# Tuning a nanobody against an arsenate resistance operon repressor

The target is an arsenate resistance operon repressor from Bacillota, or possibly one domain of it. The site spans helices and loops, mixing hydrophobic side chains with charged ones.

The target sequence: MKMNTIEIYDSKLTDVRAGCGGNSEVMRIATIIKALVAEGKNIHRYGLIENPEMFTVNKIVDEALKNESALAFPITVVDGEIKRNGTYPSNLELATWLGMTQEELVVLLMKAKMSSRSFCGGDCC

The starting binder, a 115-residue nanobody: QLQLVESGGGLVQAGGSMRLSCAASRNVFFYEVGWHRQAPGKQRELVAKIVVGRIYYADSVKGRFTISRDNTKNTVYLQMNSLKVEDTAVYYCAAIDLDTHDQYWGQGTQVTVSS

Predicted complex (target, then binder):
């Protein structure tokens, strides 16, 4: 049974403008990664601010940052191979790489949606 | 809106030194900040950049140029030593917001290296 490893390299893990104008793709990816990790999937997300050493150790990521600007972020690596840069992968892409069925993905997304209802704070909701 | 203003360019003899300054209108900690140059008839190319404490140089300037940052002055510097005629170009300061990927450019400063 194949157990793929997904690594997502990003400029930072949290959106500094997380109020009402926060980045919805960052929220989506953080939500599904949390859910996938809870299901025991081998997926990790690193921020250049939070985890700078990870961007040096992974030579493919280091070369991408050197040769491309910060516009290369986010970078998604699956089993040591870059599969996406500049954008996050879709939920379906992540599930596929992790060997999940579409039914398992639907169940995961329903669980994550129910858990995330209370994360919005303040008057912006 | 980030504003970038270059200064320090001019005429210098080959083998000489020059320091360029890029004054930013705000703190640039969450930006990729660096220097590009464009020689007449050539494409703009990266010279040096800082991304969250990580520094990259073009191969053509390694060992001769040093990029640094003074956070108290919101200023990025390019120290250029052992200058060659081939270093003659308009030098641009550039920044990329690490969150939005918005790009900002200065107006450029001319560096001319005479033989």
């Amino acid at each position: 049974m194949k157990m793929n490893t997904i690594e997502i390299y990003d400029s930072k893990l949290t959106d500094v403008r997380a109020g009402c104008g926060g980045n919805s793709e960052v929220m989506r990816i953080a939500t599904i990664i949390k859910a996938l990790v809870a299901e025991g999937k081998n997926i990790h997300r690193y921020g250049l601010i939070e985890n700078p050493e990870m961007f040096t150790v992974n030579k493919i990521v280091d070369e991408a940052l050197k040769n491309e600007s910060a516009l290369a972020f986010p970078i998604t690596v699956v089993d040591g191979e870059i599969k996406r840069n500049g954008t996050y992968p879709s939920n379906l892409e992540l599930a596929t790489w992790l060997g999940m069925t579409q039914e398992e993905l639907v169940v995961l997304l329903m669980k994550a949606k129910m858990s995330s209802r209370s994360f919005c704070g303040g008057d912006c909701c | 809106q980030l504003q970038l203003v270059e200064s320090g360019g001019g005429l210098v003899q080959a083998g000489g030194s020059m320091r360029l300054s890029c004054a930013a209108s705000r703190n640039v900690f969450f930006y990729e900040v660096g220097w590009h140059r464009q020689a007449p008839g050539k494409q703009r190319e990266l010279v040096a950049k800082i991304v969250v404490g990580r520094i990259y140089y073009a191969d053509s300037v390694k060992g001769r140029f040093t990029i640094s940052r003074d956070n108290t002055k919101n200023t990025v510097y390019l120290q250029m030593n052992s200058l060659k005629v081939e270093d003659t170009a308009v030098y641009y300061c550039a920044a990329i917001d690490l969150d939005t990927h918005d790009q900002y450019w200065g107006q450029g400063t001319q560096v001319t290296v005479s033989s």

Numbering runs sequentially along each chain, with no antibody scheme, and residues belong to the binder unless marked as the target's. All structures and binding effects here are computed by a structure prediction model, not measured. Each round mutates the template, the best design so far, and only improvements carry forward.

## Round 1: V51I/L98I

What do V51I in CDR2 and L98I in CDR3 do? Computed binding goes up, giving a new template. I51 only grazes target L48 and L65, whereas valine rested against the former. I98 keeps its backbone hydrogen bond to target S11 and also reaches target A70. The fit may be better, though neither mutation can be credited alone.

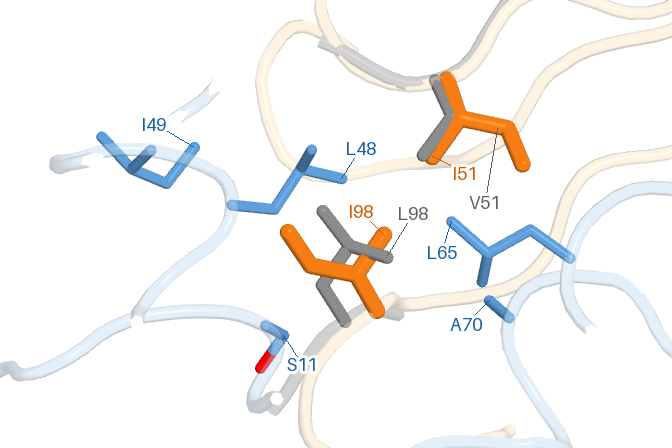
L98I/V51I near target S11, L48, I49, L65 and A70, with old side chains gray, new ones orange and target residues blue. In every panel, a dashed line is a polar contact in that particular model; the text counts only contacts that most of the models share.

## Round 2: K49E/V52S

How does K49E/V52S in CDR2 fare? It is predicted to bind far more weakly, with no reliable placement. In the template, K49 hydrogen-bonds to target S69 and the backbone of target L65 and K66, while V52 touches target L48. Glutamate cannot donate to backbone carbonyls and serine offers less hydrophobic surface, so both may hurt.

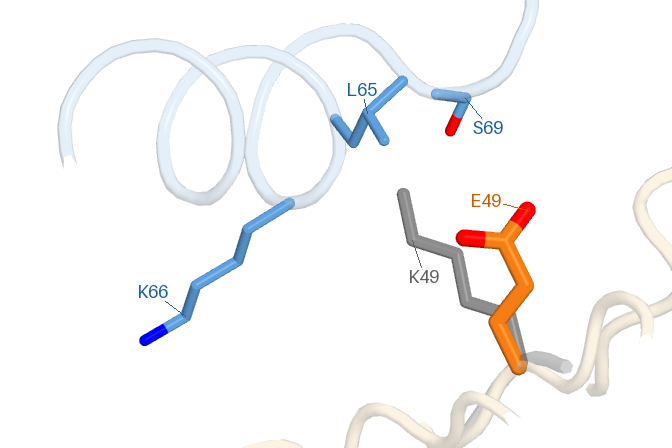
K49E, overlaid on the template's pose, near target L65, K66 and S69.

## Round 3: I96F/I98V

What about I96F/I98V in CDR3? Computed binding drops sharply, and the pose becomes uncertain. I96 had rested on target A70 and L71, and I98 on target S11 and A70. Both replacements are hydrophobic, which suggests that shape matters too.

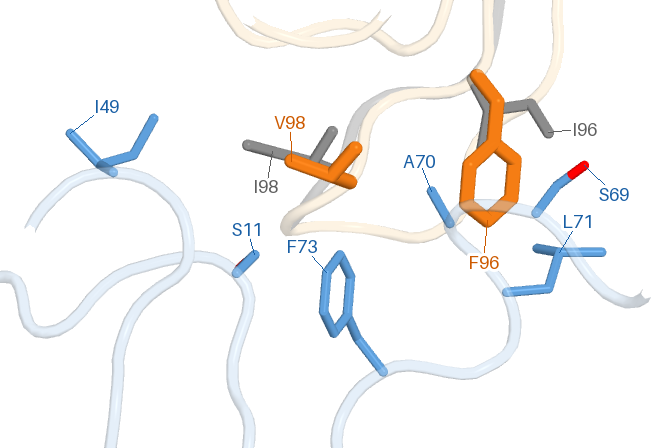
I98V/I96F, overlaid on the template's pose, near target S11, A70 and L71.

## Round 4: V52E/I96K

What happens when V52E/I96K adds charges? The pair is predicted to diminish binding greatly, and no dependable complex emerges. The old side chains met target L48, A70 and L71, nonpolar neighbors that probably cannot compensate a charge for lost water.

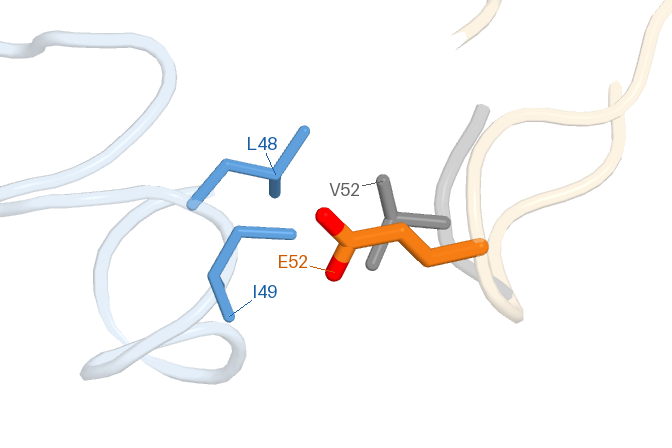
V52E, overlaid on the template's pose, near target L48 and I49.

## Round 5: F30P/Y56D

How does F30P/Y56D, replacing aromatics in CDR1 and CDR2, turn out? The design is predicted to bind more tightly and becomes the template. P30 lets go of target I49, which F29 picks up. D56 gives up tyrosine's contacts with target D62 and L65 and only brushes target K66. Binder K62 also leaves the vicinity of that lysine, perhaps easing repulsion, but the contacts do not fully explain the gain.

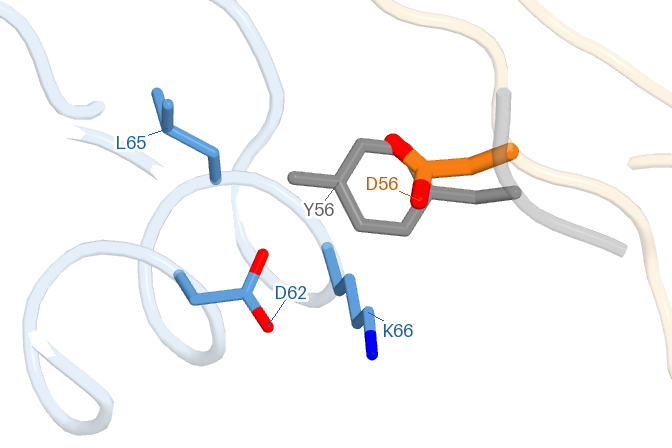
Y56D beside target D62, L65 and K66.

## Round 6: R54K/D56E

Do the charge-preserving CDR2 mutations R54K/D56E matter? Computed binding goes down steeply. E56 gains a salt bridge to target K66. K54 retains the bridge to target D62 but loses arginine's hydrogen bond to that residue's backbone. Elsewhere, some packing against target I49, A70 and L71 disappears, and these losses may outweigh the new bridge.

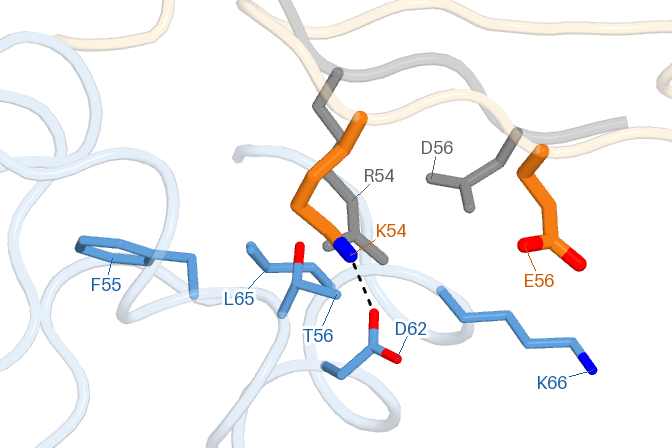
R54K/D56E beside target F55, T56, D62, L65 and K66.

## Round 7: F29I/I98E

Where does F29I/I98E, in CDR1 and CDR3, lead? Predicted binding is much weaker, with no trustworthy pose. F29 had covered target I49, and I98 had leaned on target S11. Losing the ring or putting a charge at a packing position could be responsible.

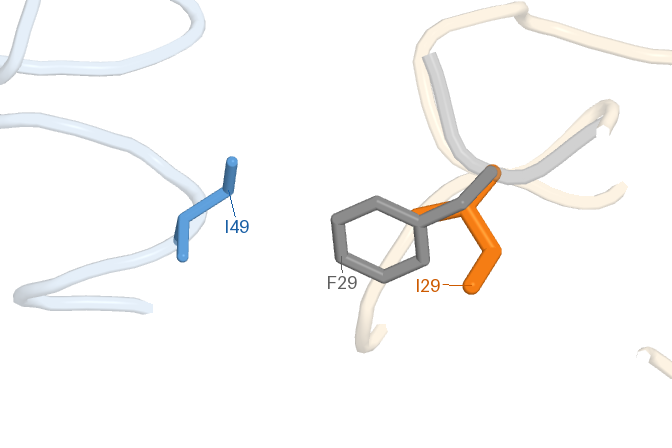
F29I, overlaid on the template's pose, near target I49.

## Round 8: D99E/H101V

What comes of D99E/H101V in CDR3? Computed binding falls a long way, leaving the placement unclear. D99 had formed a salt bridge with target K12. H101 had hydrogen-bonded to the backbone of target A70 and F73 while touching target L71 and G86. Valine's side chain cannot form hydrogen bonds, a plausible cost.

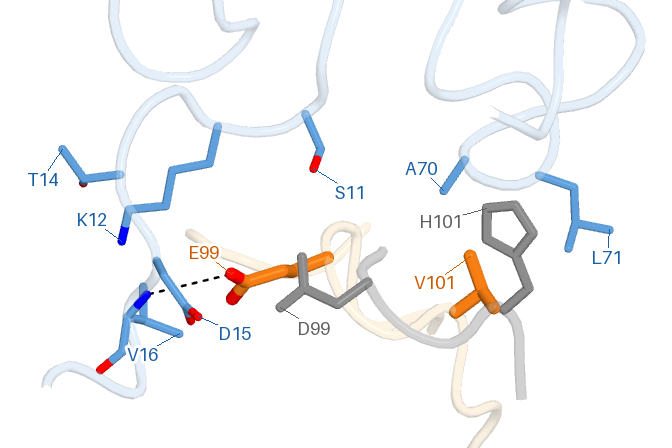
H101V/D99E near target K12, D15, A70 and L71.

## Round 9: K49L/I96Q

How about K49L/I96Q? It is predicted to diminish binding severely, with no settled pose. Leucine lacks the amine that K49 offered to the target's L65, K66 and S69, and glutamine brings polarity to target A70 and L71. Either could be a mismatch.

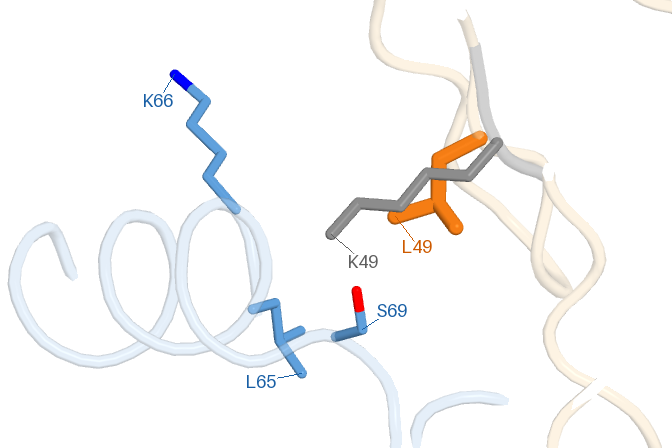
K49L, overlaid on the template's pose, near target L65, K66 and S69.

## Round 10: V52A/D56S

What do the smaller side chains of V52A/D56S bring? Computed binding plunges, and the model cannot place the binder reliably. V52 had nestled against target L48 and I49, whereas D56 hardly reached target K66, so lost hydrophobic packing seems the likelier cause.

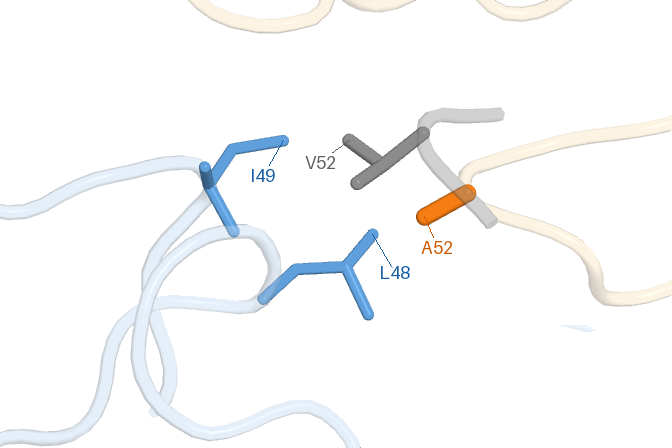
V52A beside target L48 and I49.

## Round 11: I51M/D56K

And the longer side chains of I51M/D56K? This variant is predicted to bind much more weakly, without a clear pose. Flexible methionine may fit target L48 and F73 less well than I51 did, and K56 may repel target K66.

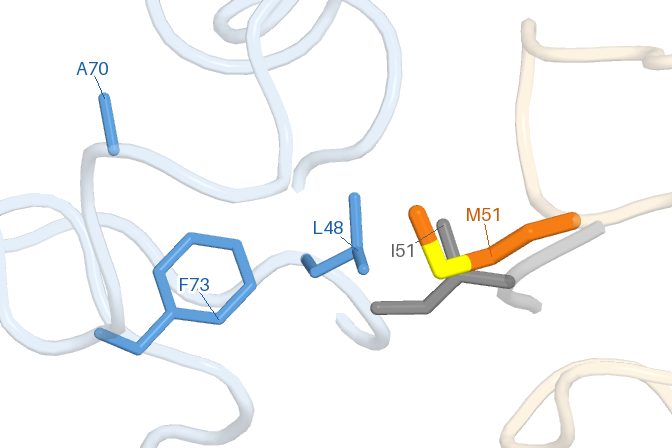
I51M beside target L48, A70 and F73.

## Round 12: K49D/R54S

What is the effect of K49D/R54S? Computed binding goes far down, and no convincing complex forms. The pair removes both the lysine that hydrogen-bonded to the target helix and the arginine that paired with target D62, probably loosening CDR2's hold.

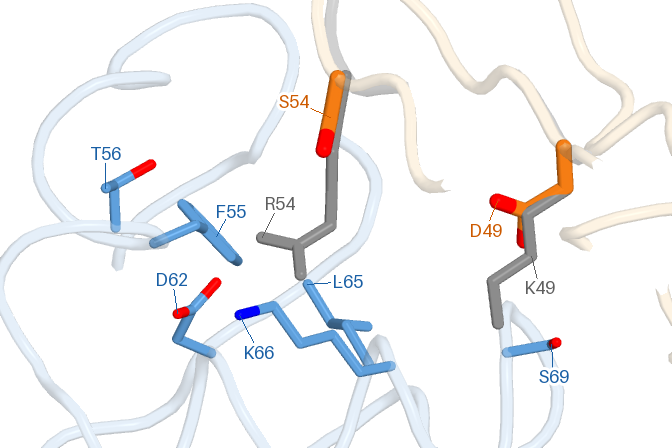
R54S/K49D, overlaid on the template's pose, near target D62, L65, K66 and S69.

## Round 13: I51T/H101I

How does I51T/H101I compare? It is predicted to diminish binding heavily, with the pose in doubt. Threonine offers target L48 and F73 less hydrophobic surface, and isoleucine cannot reproduce histidine's side-chain hydrogen bonding. Both may contribute.

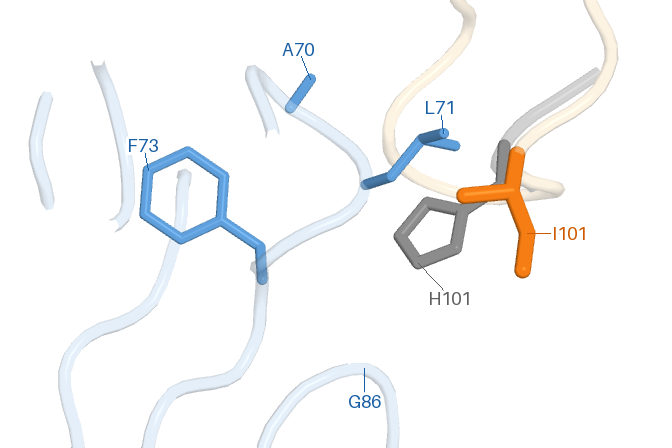
H101I, overlaid on the template's pose, near target A70, L71, F73 and G86.

## Round 14: K49Q/V52I

What does K49Q/V52I change? Computed binding holds about level, so the template stays. Q49 keeps hydrogen bonds to target L65 and S69, though not target K66. I52 retains target L48 and I49 and adds target S11. This suggests that position 49 needs a hydrogen-bond donor more than a charge.

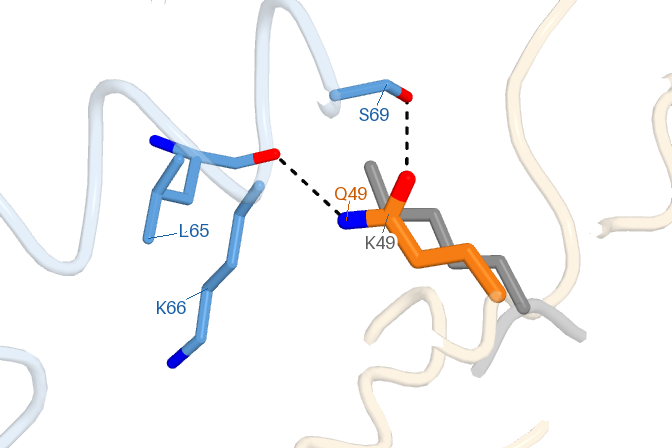
K49Q beside target L65, K66 and S69.

## Round 15: V52I/I96K

What about the pairing V52I/I96K? Computed binding drops greatly, with no reliable pose. Since V52I was tolerated alongside K49Q, suspicion falls on the lysine, which replaces I96's hydrophobic contact with target A70 and L71.

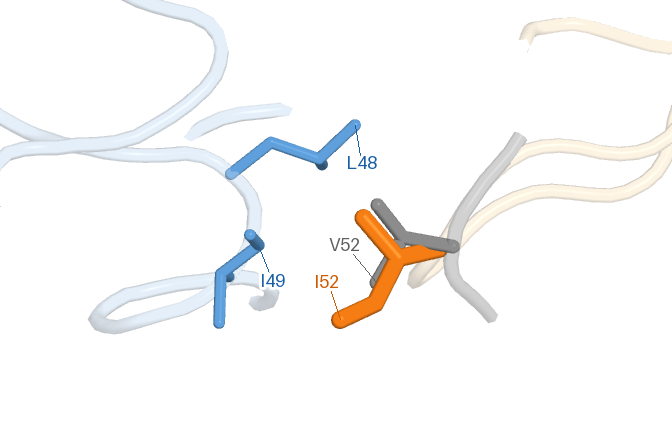
V52I, overlaid on the template's pose, near target L48 and I49.

## Round 16: I51L/H101G

How does I51L/H101G do? The design is predicted to bind far more weakly. L51 keeps target L48 but loses target F73. G101 merely skims target L71, and histidine's hydrogen bonds to the target backbone vanish, probably a substantial part of the loss.

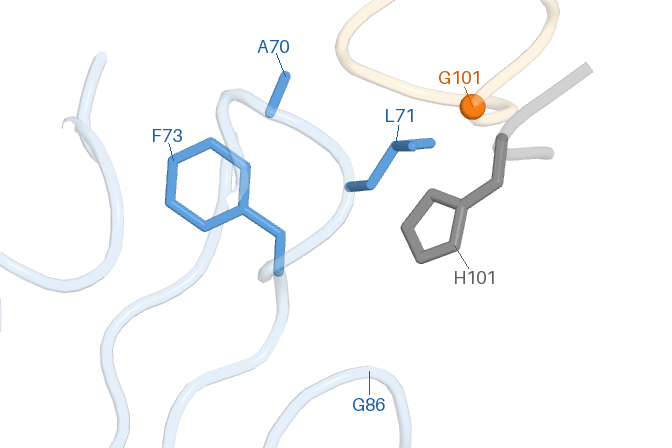
H101G beside target A70, L71, F73 and G86.

## Round 17: F29Y/P30F

What follows from F29Y/P30F in CDR1? The pair is predicted to boost binding and joins the template. Y29 eases away from target I49, while F30 packs against target K12, V16, R17 and I49, where proline had no steady contact. D97 also regains a salt bridge to target R17. The starting F30 touched only target I49, so its wider reach presumably depends on the other mutations.

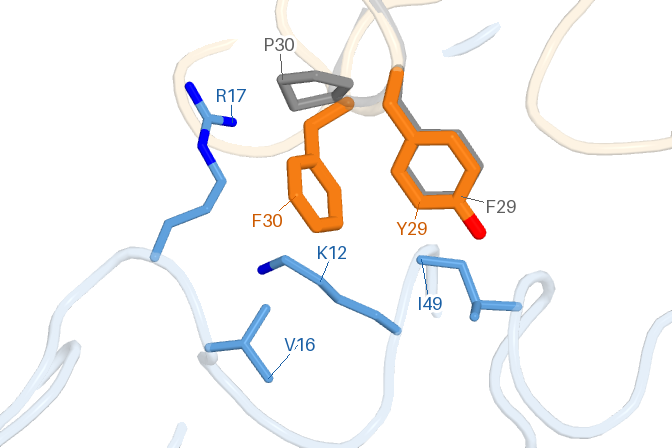
P30F/F29Y beside target K12, V16, R17 and I49.

## F29Y/V51I/Y56D/L98I together

The best design carries F29Y/V51I/Y56D/L98I, with position 30 back at phenylalanine. It is predicted to bind far more tightly than the start, although the modelled interface is only moderately confident.

Its sequence: QLQLVESGGGLVQAGGSMRLSCAASRNVYFYEVGWHRQAPGKQRELVAKIIVGRIDYADSVKGRFTISRDNTKNTVYLQMNSLKVEDTAVYYCAAIDIDTHDQYWGQGTQVTVSS

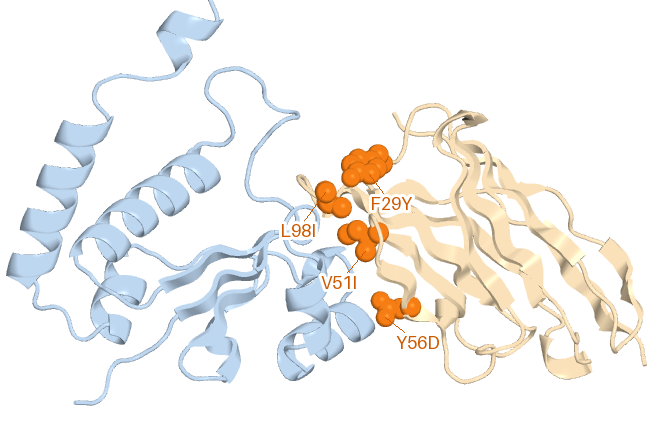
The final complex, with the target pale blue, the binder pale orange and side chains that differ from the start as orange spheres.

## What this target wants

The predictions favor well-fitted hydrophobic side chains: F30 against target V16 and I49, I51 and V52 against target L48 and I49, I96 on target A70 and L71, and I98 beside target S11.

They also favor hydrogen bonds to the target backbone, from H101, R54 and lysine or perhaps glutamine at 49. E32 bonds to target S69 and A70, while salt bridges join R54 to target D62, D97 to target R17, and D99 to target K12 and R17.

Because the mutations come in pairs, single-position preferences remain inferences. Still, the predictions argue against acids or leucine at 49, small or charged residues at 52, aromatic or polar ones at 96, and replacing R54 or H101.